# Shaping a minibinder against a pyridoxamine 5'-phosphate oxidase family protein

The target is a pyridoxamine 5'-phosphate oxidase family protein from Nocardioides bruguierae.

Target sequence: MRSTHACHQLDDAQCWAVLLEHDHGLTTLPGTTGTGTAVVPVGYAPLAPGVLAVRCPDPDLADGARLGARVTLELSGAGRSSSWTVLVSGVLRELEPDETGRWSDDVPSRGPVVTLHVDAVGGCEALLAQRGHEVLRPAS

Starting binder: MSFEEELKELGEEIDEEVKEKGDFFDVMISKRKKVLRLAKEILQDPENKEKAQKVMKKHPGLQYYMETTLEILESQ

Predicted structure:
């Protein structure tokens, strides 16, 4: 049987469904020494439509939020028969106390939580171990 | 366990974890799957929405997280 279909693009709703079902990814961050872009693991949670709360121990995250850095958050995984990737592009901002502040004001914050204001999502799903060749196409 | 009982239990778990940890972000991560599942059950059955509002009034953390999740799901 001839099958060349290794990848299909995910639409925005599918990407958000994946985002809601997971809680960790890898994000780009500007380096503190100016040596280029680092990629670091982060935790995230949905805060509002198009907005994610993001946290990691790396202080460059808070620095990025203070500077309004543009970042890409990547999620990926594999199931029994497929792999998938979701990319999220947006701008970091500092957490605004009045948006989540009722909760933050009543409960001490434990670390640098920032917000990611999403302006684009994209993703793809690829079949595993089924082809003589693989075609991976990121969502456009 | 009924939808109302499960939702009440989740509200109590959130209240307890927030009090214990003092960090709502960790709660949002640790309870994500339950909140997401129950949010979908609310969207699937209008009777669940009415029941959920009654429970959520007693649990502000649950109310915030559930309403946020519903808003995101409905914006899809």
């Amino acid at each position: 049987m001839r099958s060349t279909h290794a990848c299909h693009q995910l639409d925005d709703a599918q990407c958000w469904a994946v985002l809601l079902e997971h809680d960790h990814g890898l994000t780009t961050l500007p380096g503190t020494t100016g040596t280029g872009t680092a990629v670091v693991p982060v935790g995230y949670a949905p805060l509002a439509p198009g907005v994610l709360a993001v946290r990691c121990p790396d202080p460059d995250l808070a620095d990025g939020a203070r500077l309004g850095a543009r970042v890409t958050l990547e999620l990926s995984g594999a199931g029994r028969s497929s792999s998938w990737t979701v990319l999220v592009s947006g701008v970091l901002r500092e957490l605004e106390p009045d948006e989540t502040g009722r909760w933050s004001d009543d409960v001490p914050s434990r670390g640098p939580v920032v917000t990611l204001h999403v302006d684009a999502v994209g993703g793809c799903e690829a079949l595993l171990a089924q082809r003589g060749h693989e075609v991976l196409r990121p969502a456009s | 366990m009924s939808f109302e009982e499960e939702l009440k239990e989740l509200g109590e778990e959130i209240d307890e974890e927030v009090k214990e940890k003092g960090d709502f972000f960790d709660v949002m991560i640790s309870k994500r799957k339950k909140v997401l599942r129950l949010a979908k059950e609310i969207l699937q059955d209008p009777e669940n929405k009415e029941k959920a509002q009654k429970v959520m009034k007693k649990h502000p953390g649950l109310q915030y997280y559930m309403e946020t999740t519903l808003e995101i799901l409905e914006s899809q």

All structures and outcomes here are predictions of interface quality, untested by experiment.

## The binder's loop and two contact helices

The first mutant combines D23→S, P60→K and Y64→W, and ranks far lower than its parent, the starting binder. The binder's loop residue D23 had formed salt bridges with target R55 and R110, while positions 60 and 64 on helix 4 contributed little. Losing that charge is a plausible cause, but the mutant has no reliable pose to inspect.

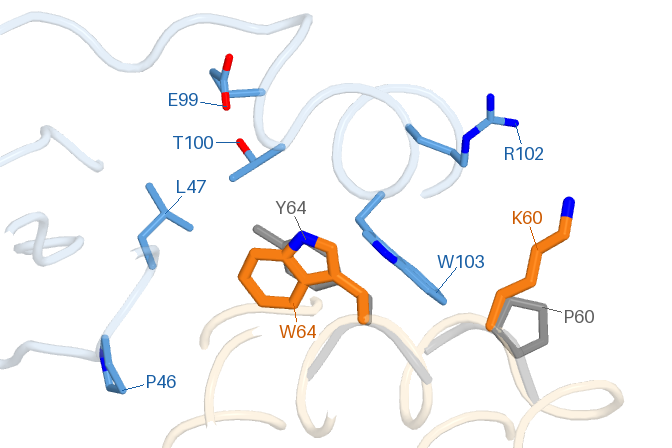
Y64→W and P60→K on the parent's pose, with old side chains gray, new ones orange, and target residues including L47, R102 and W103 blue. In every panel, a dashed line is a polar contact in that particular model; the discussion ignores those that don't recur across predictions.

For K40→R, I72→R and Q76→D, the predicted effect is strongly negative. In the parent, K40 pairs with target E21, I72 nestles among target L20, P46, A48 and P49, and Q76 lies against target W16. No convincing complex emerges, perhaps because two new charges meet a largely nonpolar surface.

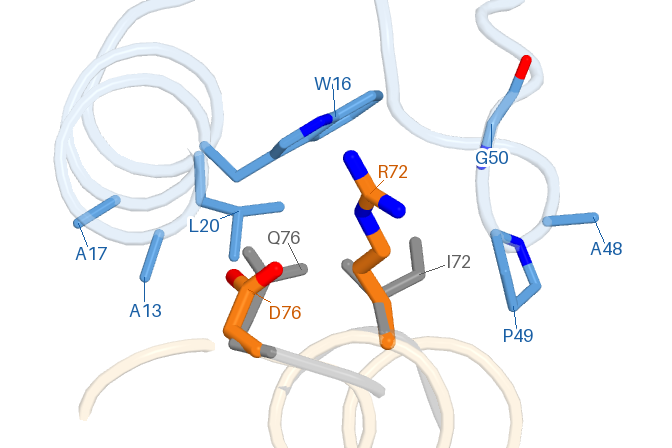
I72→R and Q76→D on the parent's pose, near target W16, L20 and P49.

M28→K with R32→L, both on helix 2, is far inferior by the score. M28 had rested on target A45, and R32 had hydrogen-bonded to the backbone of target H22 and Y44. A leucine side chain cannot donate those bonds, which may be why the binder's placement becomes uncertain.

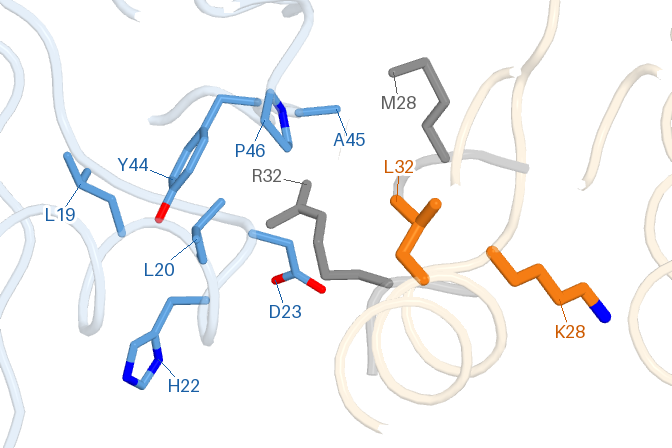
R32→L and M28→K on the parent's pose, beside target H22, Y44 and A45.

L36→I and Y64→L make the binder much less likely to bind, by the model. The parent's L36 leans on target L20 and E21, while Y64 only grazes target L47 and W103. Beta-branched isoleucine may fit the helix less well, but without a dependable pose, so large a drop remains unexplained.

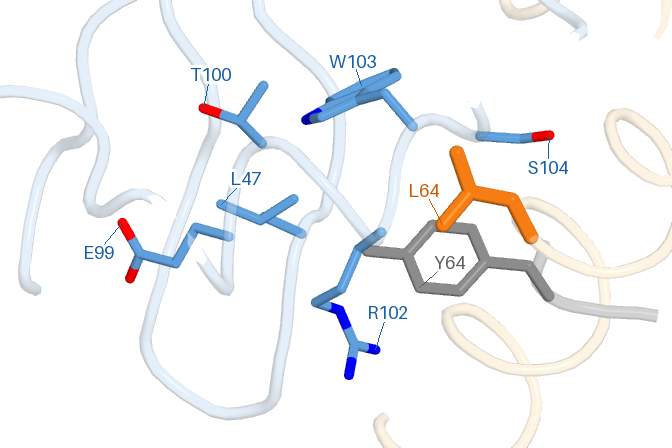
Y64→L with target L47, R102 and W103.

The I29→F, Y64→F mutant ranks far lower. Where I29 touched target D23, F29 reaches target G43, Y44, A45 and R55, and F64 settles against target L47, T100 and W103. These added contacts do not explain the loss, although F29 may intrude on the strand surface that the binder's F25 already uses.

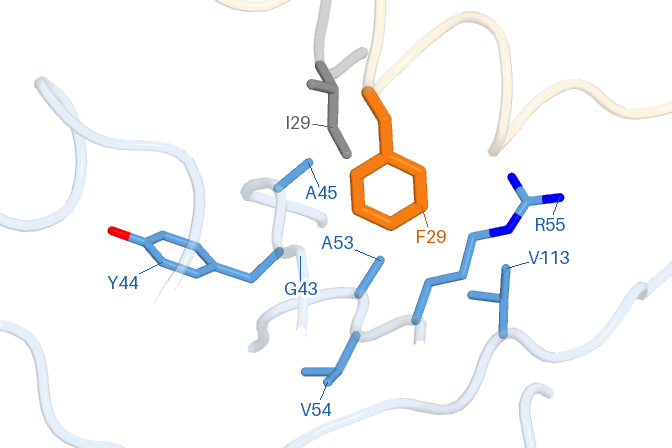
I29→F with target G43, Y44, A45 and R55.

With D23→W, R32→M and G61→A, the predicted effect is heavily negative. G61 on helix 4 had no lasting contact, but the other mutations remove the carboxylate facing target R55 and R110 and the guanidinium bonded to the target backbone. Either loss could explain why no trustworthy pose appears.

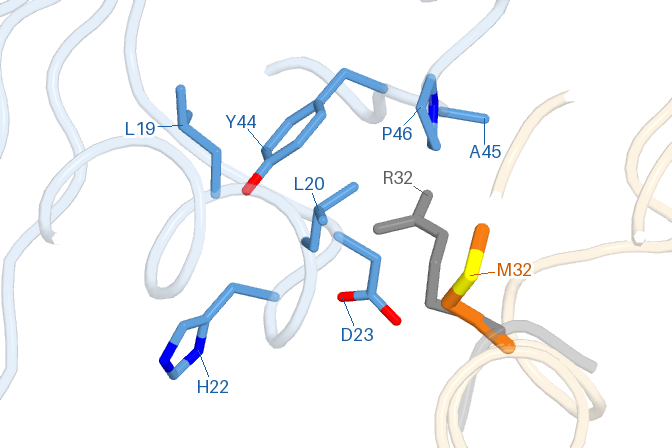
R32→M on the parent's pose, near target H22, D23 and Y44.

## Around the target's L20, P46 and W103

T68→V and I72→T, both on helix 4, give a mutant that ranks higher and becomes the parent. Valine replaces a hydroxyl with a methyl and extends its contact from target L47 to P46 and A48. The smaller T72 keeps target L20, leaves P46, A48 and P49, and picks up W16.

Nearby, binder Y64 gains a hydrogen bond to the target L47 backbone, and binder Y65 meets target P46 as binder R32 leaves it. The helix seems to seat better on this nonpolar patch, though neither mutation can be credited alone.

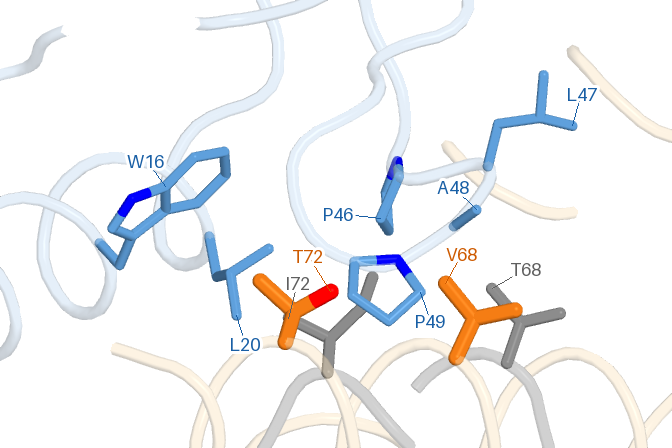
I72→T and T68→V with target W16, L20, P46 and L47.

The F24→Y, T69→F mutant is superior by the score, and both mutations are kept. On helix 2, Y24 retains the backbone-to-backbone hydrogen bond and packing with target R102 and adds W103. On helix 4, F69 covers target L20 and P46, which threonine hardly reached.

This aromatic packing presumably outweighs the loss of binder K40's salt bridge and the approach of binder D23 to the like-charged target D105. Binder R32 also trades its backbone bond to target Y44 for one to E21.

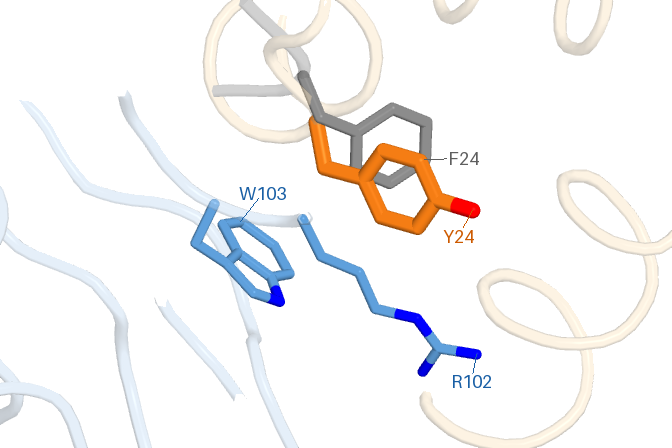
F24→Y with target R102 and W103.

R32→Y plus Y64→V leaves the binder far less likely to bind, by the model. In this parent, R32 bonds to the target E21 backbone and pairs with target D23, while Y64 hydrogen-bonds to target W103 and the L47 backbone. Tyrosine lacks the charge and valine the hydroxyl, plausibly explaining the lack of a settled pose.

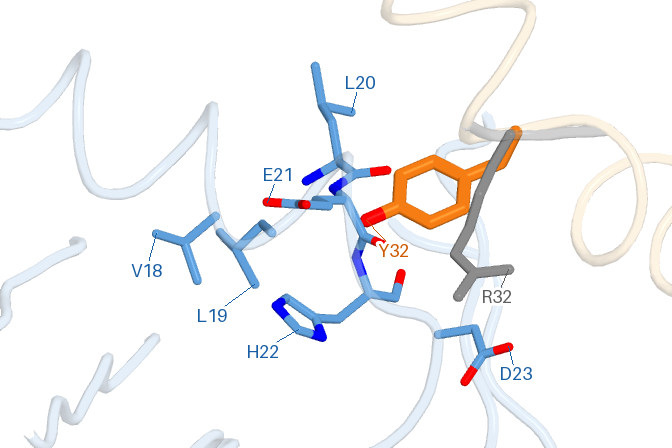
R32→Y on the parent's pose, beside target E21, H22 and D23.

The predicted effect of F25→W and E71→M is negative. W25 on helix 2 touches the same target residues as phenylalanine: G43, Y44, A53, V54, R55, W103 and V113. M71 on helix 4 likewise stays on target P49. The contacts offer no clear explanation, though the larger indole may fit less comfortably.

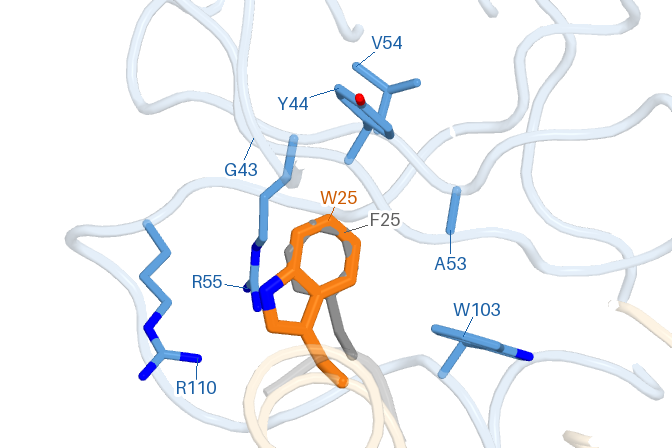
F25→W with target G43, Y44, R55 and W103.

Together, K21→T, L36→A and Q76→N rank far lower. Position 21 on helix 1 makes no steady contact either way, and N76 keeps target A13 and W16 but loses D12. A36 scarcely reaches target L20 and E21. That lost packing is the likeliest cause, and a restored salt bridge from binder K40 to target E21 does not compensate.

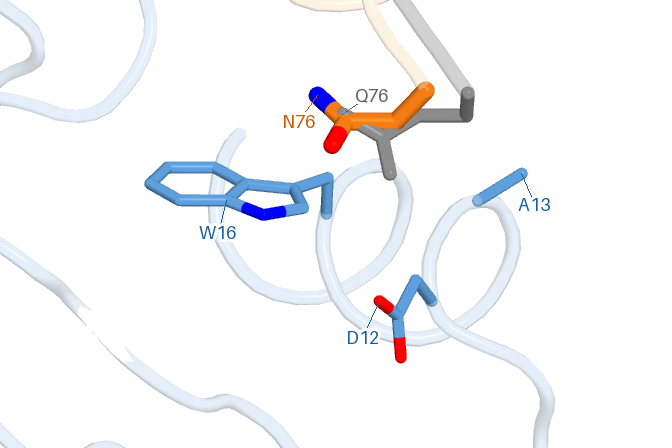
Q76→N with target D12, A13 and W16.

## The charged edges of the site

R32→T with Q76→M is much inferior by the score. R32 had engaged target E21, H22 and D23, and the terminal Q76 had touched target D12, A13 and W16. The mutant cannot be placed with confidence, probably because short, neutral threonine cannot replace arginine's reach and charge.

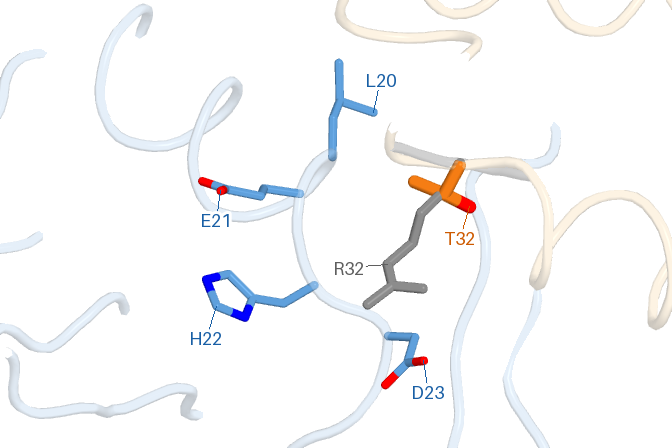
R32→T on the parent's pose, near target E21, H22 and D23.

I29→K, Y64→E and Q76→N make the binder more likely to bind, by the model, and all three pass into the parent. K29 keeps target D23 and adds Y44, placing a positive side chain near an acid, though without a salt bridge. E64 exchanges tyrosine's hydrogen bonds and packing for a salt bridge with target R102.

N76 again holds target A13 and W16 without D12. Binder Y65 gains target P46, while binder M28 loses it and A45. Better charge matching is a reasonable reading, but the contributions cannot be separated.

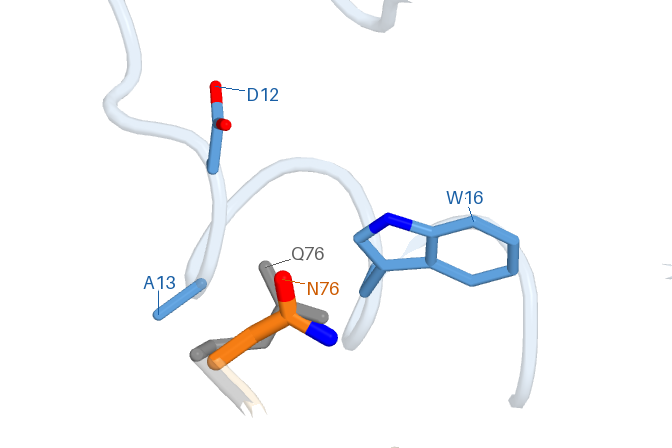
Q76→N beside target D12, A13 and W16.

The helix 2 pair R32→V and K33→R ranks far lower. K33 had only brushed target E21, whereas R32 supplied a bond to that residue's backbone and a salt bridge to target D23. No reliable complex is predicted, suggesting that an arginine one position along cannot stand in.

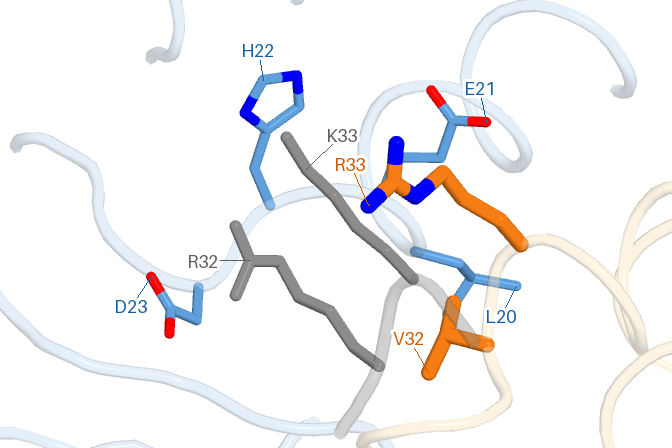
R32→V and K33→R with target L20, E21, H22 and D23.

D23→N and F69→L have a strongly negative predicted effect. Binder D23 had bridged target R55 and R110, and F69 had covered target L20 and P46. Asparagine should ease repulsion from target D105 but forfeits the salt bridges, and leucine offers less surface. With the pose uncertain, either could be responsible.

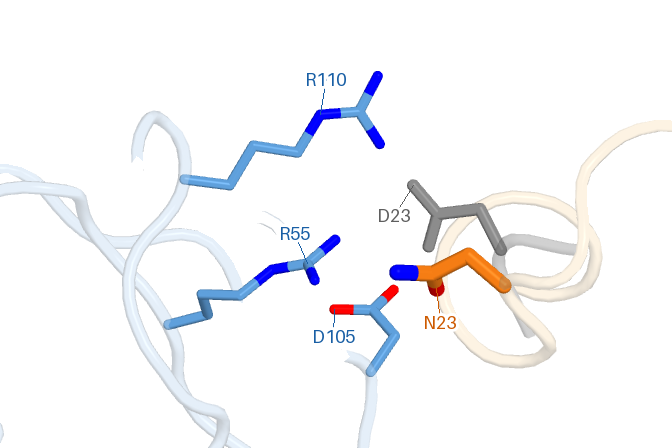
D23→N on the parent's pose, with target R55, D105 and R110.

The K29→N, E64→P mutant is inferior by the score. N29 stays against target D23 and bonds to the target Y44 backbone, but P64 loses the salt bridge to target R102 and may strain helix 4. Binder R32 switches its backbone bond from target E21 to Y44 and loses its salt bridge too. The new hydrogen bonds apparently fail to repay those losses.

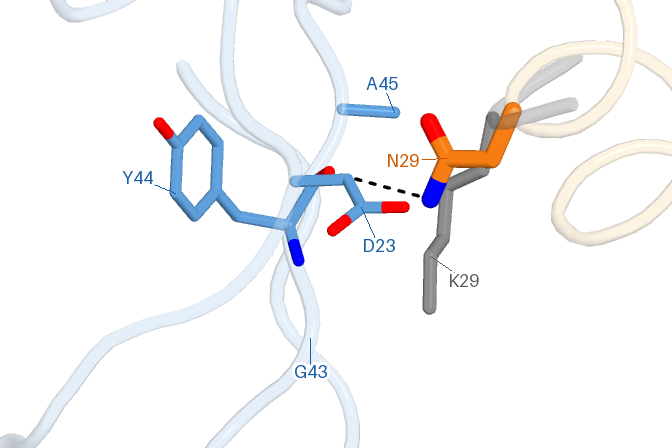
K29→N with target D23, G43, Y44 and A45.

## The interface as a whole

The best design carries F24→Y, I29→K, Y64→E, T68→V, T69→F, I72→T and Q76→N. It ranks far higher than the start, with a confidently predicted interface.

Final binder: MSFEEELKELGEEIDEEVKEKGDYFDVMKSKRKKVLRLAKEILQDPENKEKAQKVMKKHPGLQEYMEVFLETLESN

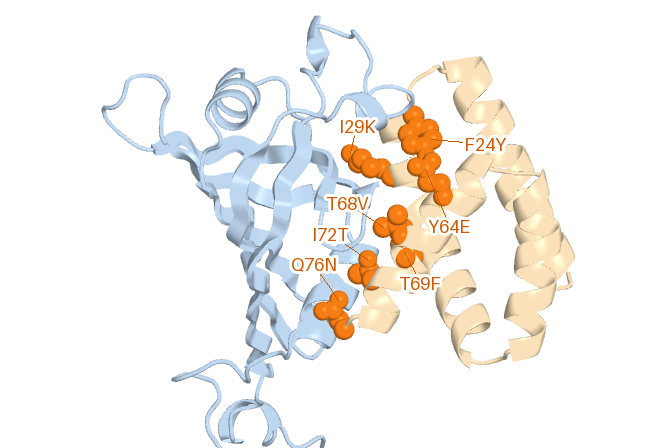
The final complex, with the target pale blue, the binder pale orange and side chains that differ from the start as orange spheres.

The predictions favor nonpolar packing flanked by matched charges, although every mutant combined mutations, so each positional preference is an inference. For packing, they favor binder F25 on the target's strands, Y24 by target R102 and W103, and leucine at 36 against target L20. On helix 4, V68, aromatic F69 and compact T72 suit the surface around target W16, L20 and P46.

For charge, they favor acids at binder 23 and 26 facing the target's R55 and R110 patch, glutamate at 64 facing target R102, and lysine at 29 with arginine at 32 near target D23. Every mutant replacing binder D23 or R32 ranks far lower. The predictions also argue against shrinking L36 or F69, putting bulkier rings at 25 or 29, introducing charge at 72 and 76, or placing proline at 64.